Q: A glutamate at the start of a helix, just past a proline-rich loop, sits in the middle of this site on a chorismate mutase from unclassified Gemmatimonadota. The binder is an antibody Fv.

Target sequence: MIEHWREDIDHLDRVLVRLLNLRARLVLRIARSKRAAGLSVRAPAREREVLRDVVDANPGPLAESAVLAVFRLIIRESRRLEEDM

Starting design: VH: EVQLQESGPSLVKPSQTLSLTCSVTGDSITSGKWSWIRKFPGNKLEYMGYIMPSGFTTYHPSLKSRISITRDTSKNQYYLQLNSVTTEDTATYYCARYPGGYWGQGTSVTVSS VL: DIVLTQSPATLSVTPGDSVSLSCRASQSVDFLLHWYQQKSHESPRLLIKYGDTPVSGIPSRFSGSGSGTDFTLSINSVETEDFGMYFCQQSYGYTQTFGGGTKLEIK

Predicted structure:
Amino acid sequence: MIEHWREDIDHLDRVLVRLLNLRARLVLRIARSKRAAGLSVRAPAREREVLRDVVDANPGPLAESAVLAVFRLIIRESRRLEEDM
Amino acid sequence: EVQLQESGPSLVKPSQTLSLTCSVTGDSITSGKWSWIRKFPGNKLEYMGYIMPSGFTTYHPSLKSRISITRDTSKNQYYLQLNSVTTEDTATYYCARYPGGYWGQGTSVTVSS
Amino acid sequence: DIVLTQSPATLSVTPGDSVSLSCRASQSVDFLLHWYQQKSHESPRLLIKYGDTPVSGIPSRFSGSGSGTDFTLSINSVETEDFGMYFCQQSYGYTQTFGGGTKLEIK
């Protein structure tokens, strides 16, 4: 029983990694397009909107603070990725 | 438009169980988080707990040993059960959609001998 | 539990005055702080979510500010229908909590 749940979590973790990298590829496309247009890559207002939207979408059982902590890290790493390009 | 309405007894004796129903229209109770909140005499609010789309619940620690929030998805209703009530449980009880954009009208419950 | 301390407990004003209500959290709640109004014999009404975001349909005289531990609800030019109780509530933790409330009353 527990072993089946651990296998399910292992599968979900692989999907999560793929989704994170899909998101990162889109971040890079957006950053490239902004640079080509002469726009600032930094978007603090957009980042705040993302955080609000993920909190609104959170069905639980994670607390809103947990969802925020995860997405702040995602945004932070996305910014670092943009800076390395 | 989401609407909520509380129903249940207005008077409960000490040591008995308080049971309340929240009837929801305009949204499915499986698509959101649904709360019970109470207001004591003296205008103090207490967030009692909520039930999630998954059916998991979260309760205020002071109530954890005697509270239960359940639902019946076929009736689009969710319920509060509070065991072993005392006069300190006298309050107006509200059901609300989490975090608090939609509220019922409230139902006054007195715990008295 | 995250304790929310509201001050002042009572605020007596004349219609037309501008006021600020304070909510202080015992630990950071990030932007996950919400403001409610409750008039006599009515259910609470959500005014401001996420510290500073007015709910649709709320009069523009209501505004919120702050993040972390210190939050403010401002009412510019109080109207007679604004008298009643105001509560802050945090949704940061697994346990939601309310502040003790501020009563806005006519001077």

How should I read the results?

A: All structures and binding effects are computed estimates, with no experiment behind them. Numbering runs sequentially along each chain. Antibody residues are labelled heavy or light; all others, like that glutamate, Glu64, are the target's. Each variant is compared with the baseline, the best design so far.

Q: Heavy Phe56, in CDR-H2, grazes Pro61. Does F56E improve or worsen binding?

A: It improves predicted binding and becomes the baseline. The glutamate also just grazes Pro61, while Arg52 trades a hydrogen bond with light Thr53 for a backbone one with light Tyr50. The contacts offer no clear explanation.

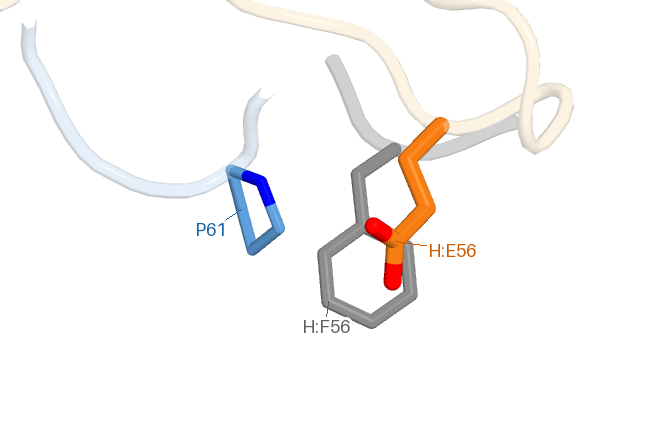
Heavy F56E beside Pro61, with the old side chain gray, the new one orange and target residues blue. The close-ups each come from a single predicted structure, whose polar contacts are dashed; the text goes by what most predictions agree on, which may be fewer bonds.

Q: Light Asp52 forms a salt bridge with Arg52, light Tyr92 packs against Ser65 and hydrogen-bonds to it through the backbone, and light Gly93 brushes Ala63. Do light D52T, Y92H and G93S together disrupt association?

A: Yes, in the prediction, so the baseline stays. The Arg52 bridge goes, as do one bond to Ser65 and a bridge from heavy Lys33 to Glu64. These polar losses may add up.

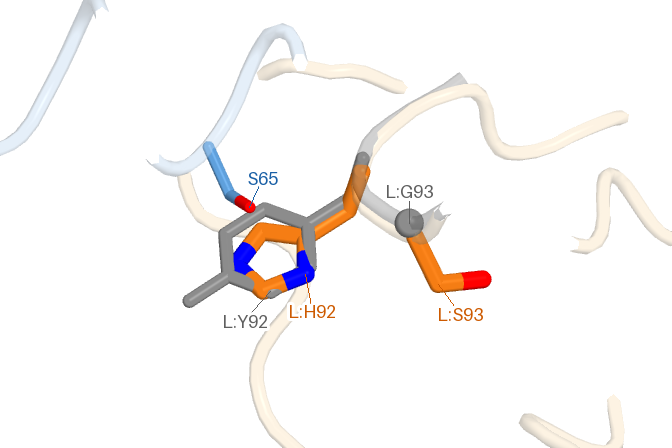
Light Y92H and G93S near Ser65.

Q: Light Leu32, in CDR-L1, nestles against Val55, Glu64 and Leu68. How is binding affected by L32K?

A: Very negatively, by prediction, and no reliable pose emerges. Despite the nearby glutamate, a long, charged side chain probably fits poorly between the hydrophobic Val55 and Leu68.

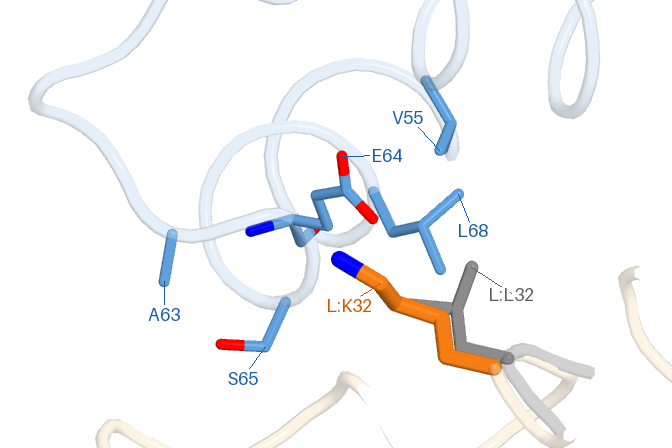
Light L32K laid onto the earlier pose, with Val55, Glu64 and Leu68.

Q: Light Asp30 touches Leu68 and pairs with Arg72. Light Tyr50 lies against Arg52, Val55 and Asp56, hydrogen-bonding to Arg52 and Asp56. Is the light D30E, Y50H variant stronger or weaker?

A: Neither; predicted binding is about equal, and the baseline stands. Glutamate preserves the Arg72 bridge and histidine the Asp56 bond. That may suffice, although Val55 contact and hydrogen bonds from heavy Tyr98 and light Ser91 to Glu64 disappear.

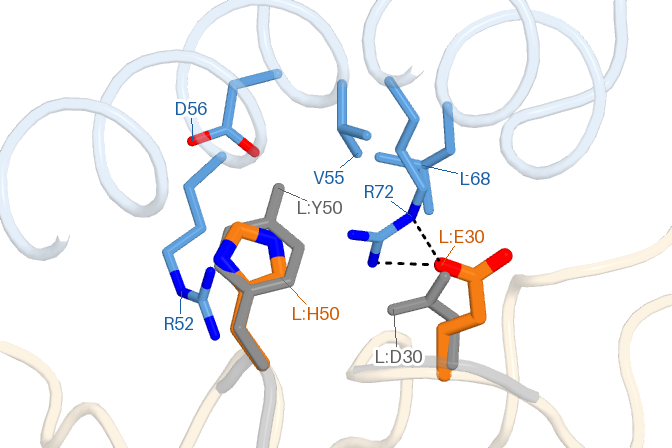
Light Y50H and D30E with Arg52, Val55, Asp56, Leu68 and Arg72.

Q: Light Thr53 skims Arg52, near that same tyrosine. Are light Y50I and T53A bad news?

A: Yes, predicted binding suffers. Isoleucine reaches only Arg52, and alanine makes no lasting contact. Unlike histidine, isoleucine cannot hydrogen-bond to Asp56, a plausible cause.

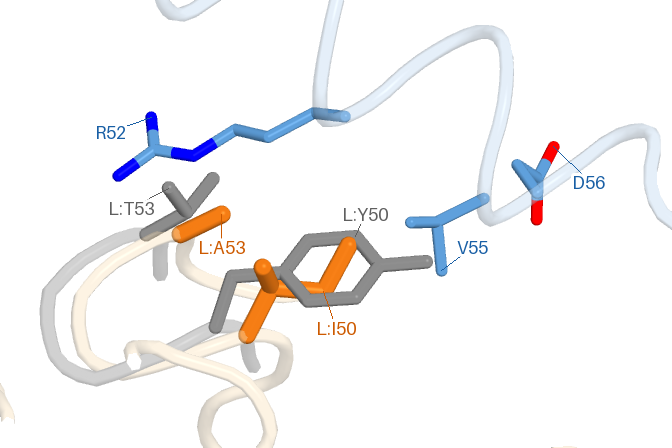
Light Y50I and T53A near Arg52, Val55 and Asp56.

Q: Heavy Pro53 rests on Pro59. Light Tyr94 covers Leu62 and Ala63, bonding to the latter's backbone. Does heavy P53M, with light Y94L and Y50V at the tyrosine facing Asp56, improve or worsen binding?

A: It worsens predicted binding. Methionine still meets Pro59, but valine loses Val55 and Asp56, and leucine only packs against Ala63. Removing both tyrosines likely outweighs a new bridge from light Asp52 to Arg48.

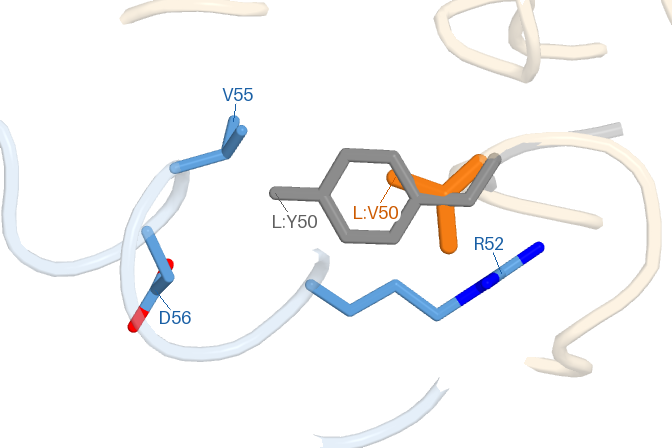
Light Y50V facing Arg52, Val55 and Asp56.

Q: Light Ser91 hydrogen-bonds to Glu64, while light Asp52 and Tyr94 hold Arg52 and the loop. Do light D52Q, S91R and Y94H disrupt association?

A: Yes, association is predicted to weaken. The arginine bridges to Glu64, but heavy Lys33 stops doing so, perhaps a mere exchange. Meanwhile, glutamine lets go of Arg52 and histidine scarcely reaches Ala63.

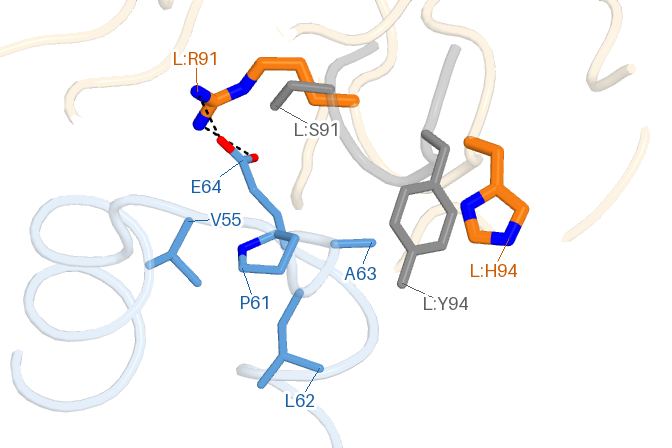
Light Y94H and S91R around Leu62, Ala63 and Glu64.

Q: Light Pro54, in CDR-L2, has no steady contact with the target. How does P54L affect binding?

A: Hardly at all in the model, so it is not kept. Leucine makes no contact either, which probably explains it.

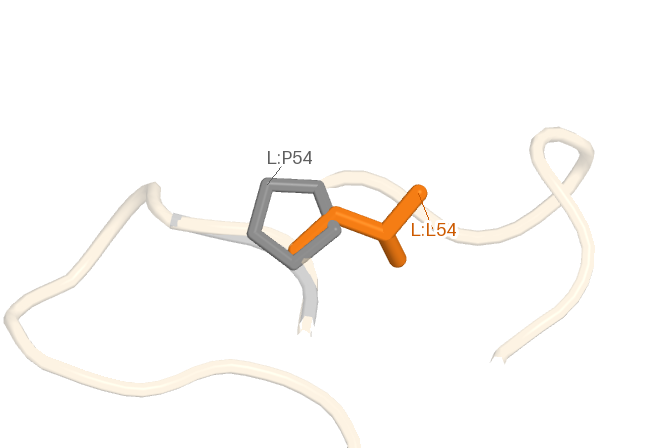
Light P54L, with no target residue close enough to draw.

Q: Back to light Leu32, between Val55 and Leu68, and light Asp52, paired with Arg52. Do L32F and D52Q give a stronger or weaker binder?

A: A much weaker one, by prediction, without a dependable pose. An earlier variant still docks with D52Q, so suspicion falls on the phenyl ring crowding a tight space.

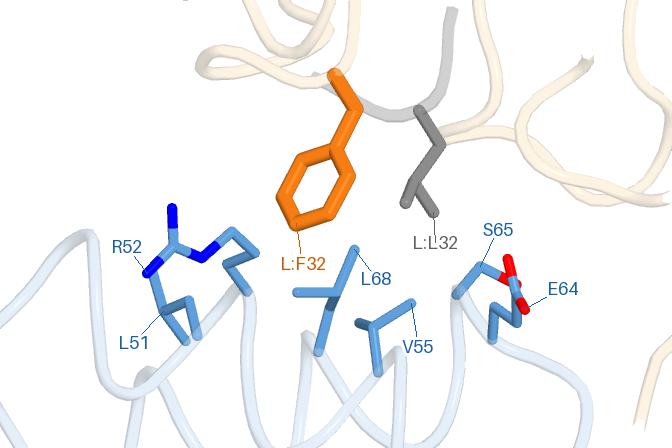
Light L32F among Val55, Glu64, Ser65 and Leu68.

Q: Take that leucine again, with heavy Pro53 on Pro59 and heavy Gly101, which makes no steady contact. Are heavy P53V, heavy G101A and light L32V bad news?

A: No, predicted binding rises, and this becomes the baseline. Heavy Val53 keeps Pro59, heavy Ala101 stays clear, and light Val32 touches only Glu64. Light Tyr92 gains Leu68 and light Thr53 bonds to Arg52, though some other contacts with Glu64 and Arg52 go. A smaller residue may let the surfaces settle, but no single mutation can be credited.

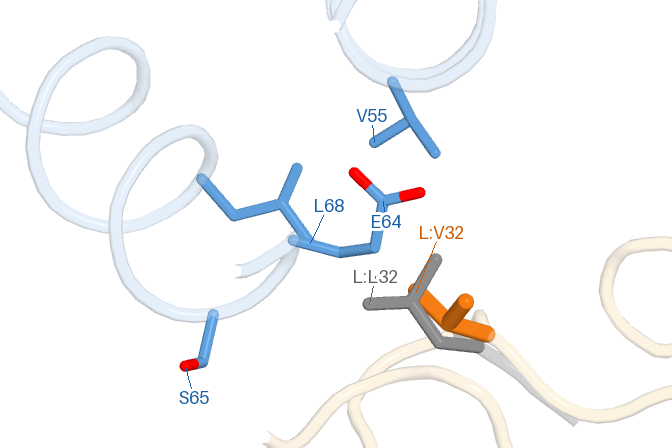
Light L32V with Val55, Glu64, Ser65 and Leu68.

Q: Heavy Met52 lies over Gly60 and Pro61. Does M52Y improve or worsen binding?

A: Neither; it looks neutral in the model and is dropped. Tyrosine covers the same residues. Heavy Lys33 gains contact with Pro59 while light Tyr50 loses packing against Arg52, possibly an even trade.

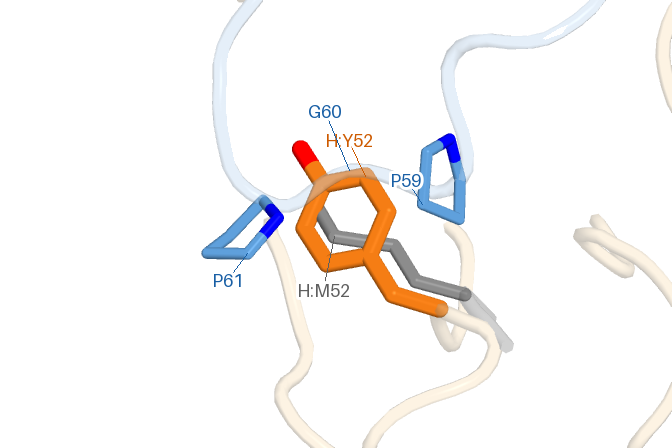
Heavy M52Y over Pro59, Gly60 and Pro61.

Q: Light Thr53 now hydrogen-bonds to Arg52. Does T53E disrupt association?

A: No, predicted association is about the same, as the baseline remains. A salt bridge replaces the hydrogen bond, perhaps adding little because light Asp52 already offers that arginine a negative charge.

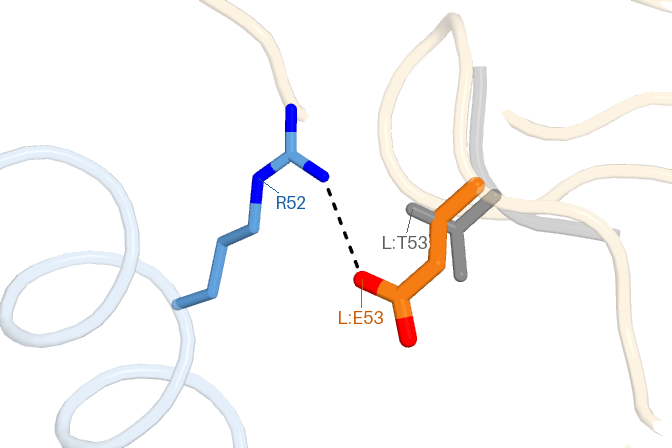
Light T53E beside Arg52.

Q: Light Phe31 spans Leu51, Arg52, Val55 and Leu68. How is binding affected by light F31I, plus T53I at the Arg52 bond and Y94A at the loop?

A: Negatively, the model suggests. Light Ile31 picks up Arg48 but loses Val55 and Leu68, light Ile53 packs without bonding, and light Ala94 leaves the loop. Losing aromatic coverage on both helices and loop probably contributes.

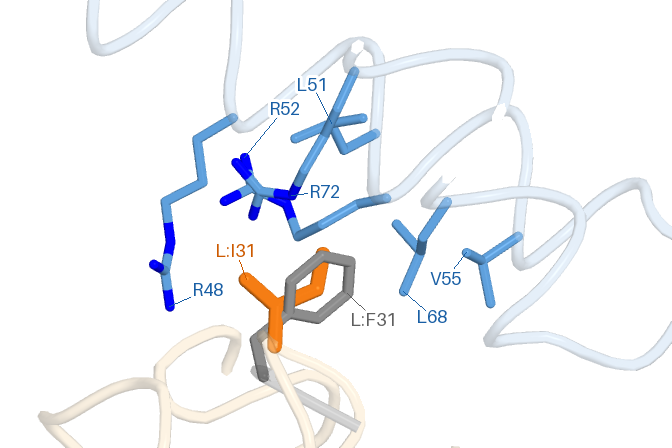
Light F31I with Arg48, Leu51, Arg52, Val55 and Leu68.

Q: Light Phe31 fills that patch, and light Gly93 brushes Ala63 and Ser65. Is the F31W, G93L variant stronger or weaker?

A: Weaker, as predicted. Both new residues touch the same partners as before, so the contacts don't explain it. Extra bulk at either position might.

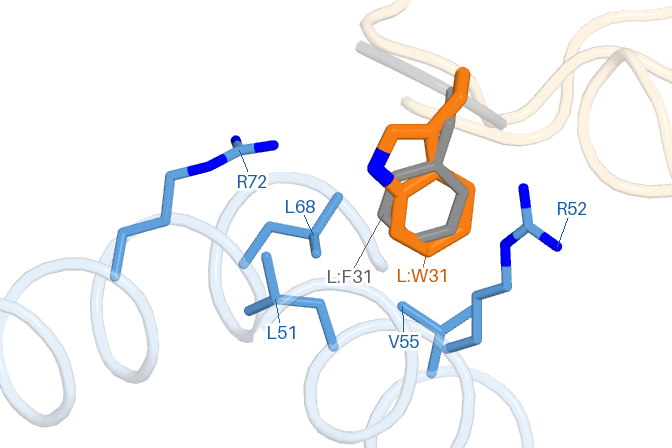
Light F31W against Leu51, Arg52, Val55 and Leu68.

Q: Heavy Lys33 bonds to the Asn58 backbone and bridges to Glu64. Is K33N bad news?

A: No, predicted binding is about level, and the lysine stays. Asparagine bonds to the Pro59 backbone instead, suggesting the bridge is dispensable if the loop keeps a hydrogen bond.

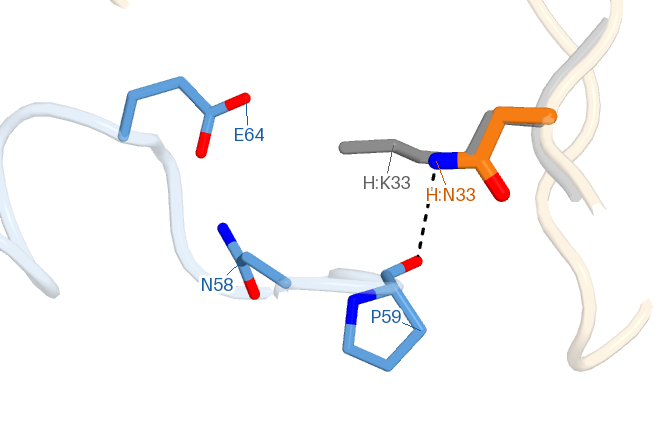
Heavy K33N near Asn58, Pro59 and Glu64.

Q: Heavy Met52 still covers Gly60 and Pro61, and light Gly93 skirts Ala63 and Ser65. Do heavy M52F and light G93V improve or worsen binding?

A: They improve predicted binding, giving a new baseline. Phenylalanine covers the same pair, and valine just grazes Ser65. Heavy Lys33 now packs against Pro59, heavy Val53 bonds to it backbone to backbone, and heavy Glu56 rests on Pro61. A snugger loop fit seems likely, but since tyrosine at heavy 52 is neutral, a ring alone may not explain it.

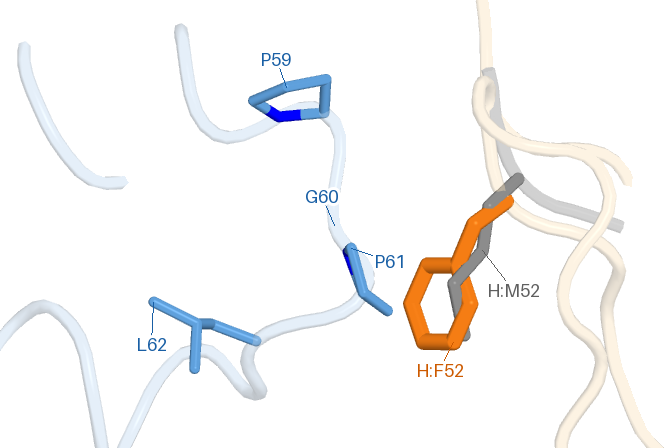
Heavy M52F over Pro59, Gly60, Pro61 and Leu62.

Q: Besides heavy Glu56 on Pro61, light Asp30 holds Leu68 and Arg72, and light Tyr94 covers Leu62 and Ala63, now bonding to the Pro61 backbone. Do heavy E56N, light D30F and light Y94M disrupt association?

A: Yes, severely in the prediction. Asparagine loses Pro61, phenylalanine touches Arg72 without a salt bridge, and methionine keeps only Ala63. Both ends of the interface probably loosen.

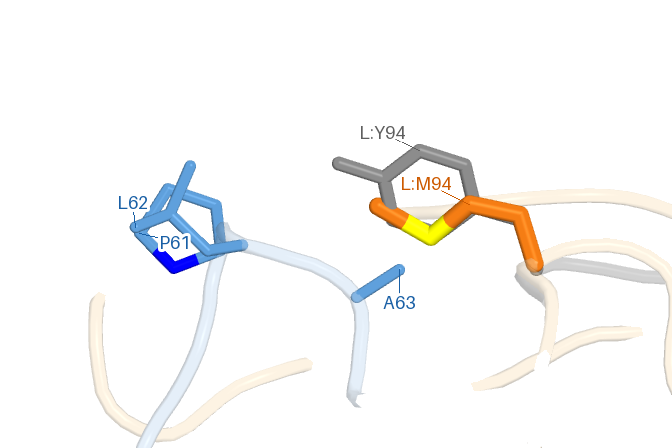
Light Y94M beside Pro61, Leu62 and Ala63.

Q: Heavy Tyr98, in CDR-H3, packs against Glu64 and hydrogen-bonds to it. How is binding affected by heavy Y98S, with light D30P and Y94N at those Arg72 and loop contacts?

A: Very negatively, by prediction. Serine loses Glu64, proline touches Leu68 and Arg72 without pairing charges, and asparagine retains only Ala63. Three polar anchors vanish together, which likely accounts for the drop.

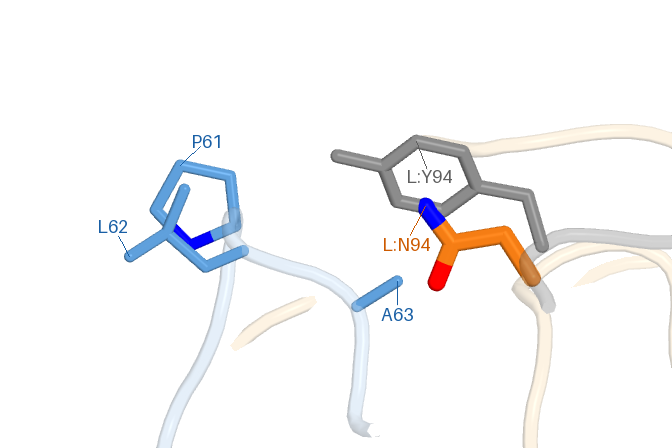
Light Y94N beside Pro61, Leu62 and Ala63.

Q: Which design comes out best?

A: The one carrying heavy M52F, P53V, F56E and G101A with light L32V and G93V. It is predicted to bind far better than the start, with a confidently modelled interface.

Final design: VH: EVQLQESGPSLVKPSQTLSLTCSVTGDSITSGKWSWIRKFPGNKLEYMGYIFVSGETTYHPSLKSRISITRDTSKNQYYLQLNSVTTEDTATYYCARYPGAYWGQGTSVTVSS VL: DIVLTQSPATLSVTPGDSVSLSCRASQSVDFVLHWYQQKSHESPRLLIKYGDTPVSGIPSRFSGSGSGTDFTLSINSVETEDFGMYFCQQSYVYTQTFGGGTKLEIK

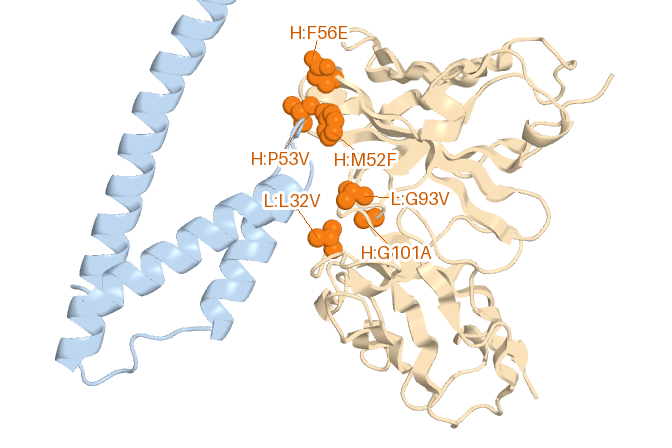
The final complex, with the target pale blue, the binder pale orange and changed side chains as orange spheres.

Q: What does this target want from a binder?

A: The predictions favor covering the Pro59 to Ala63 loop with heavy Phe52, Val53 and Glu56 and light Tyr94. Every variant replacing that tyrosine fares worse, though each carries other mutations. Glu64 is met by heavy Tyr98 and Lys33, the latter replaceable by asparagine, and Ser65 by the backbone of light Tyr92.

On the helices, they favor phenylalanine at light 31, a compact hydrophobic residue at light 32, and a ring at light 50 that can hydrogen-bond to Asp56. Acidic side chains at light 30 and 52 complement Arg72 and Arg52.

Avoid charge or a large ring at light 32, aliphatic replacements for light Tyr50 or Tyr94, and neutralizing those two acids. Additional salt bridges bring no evident predicted gain.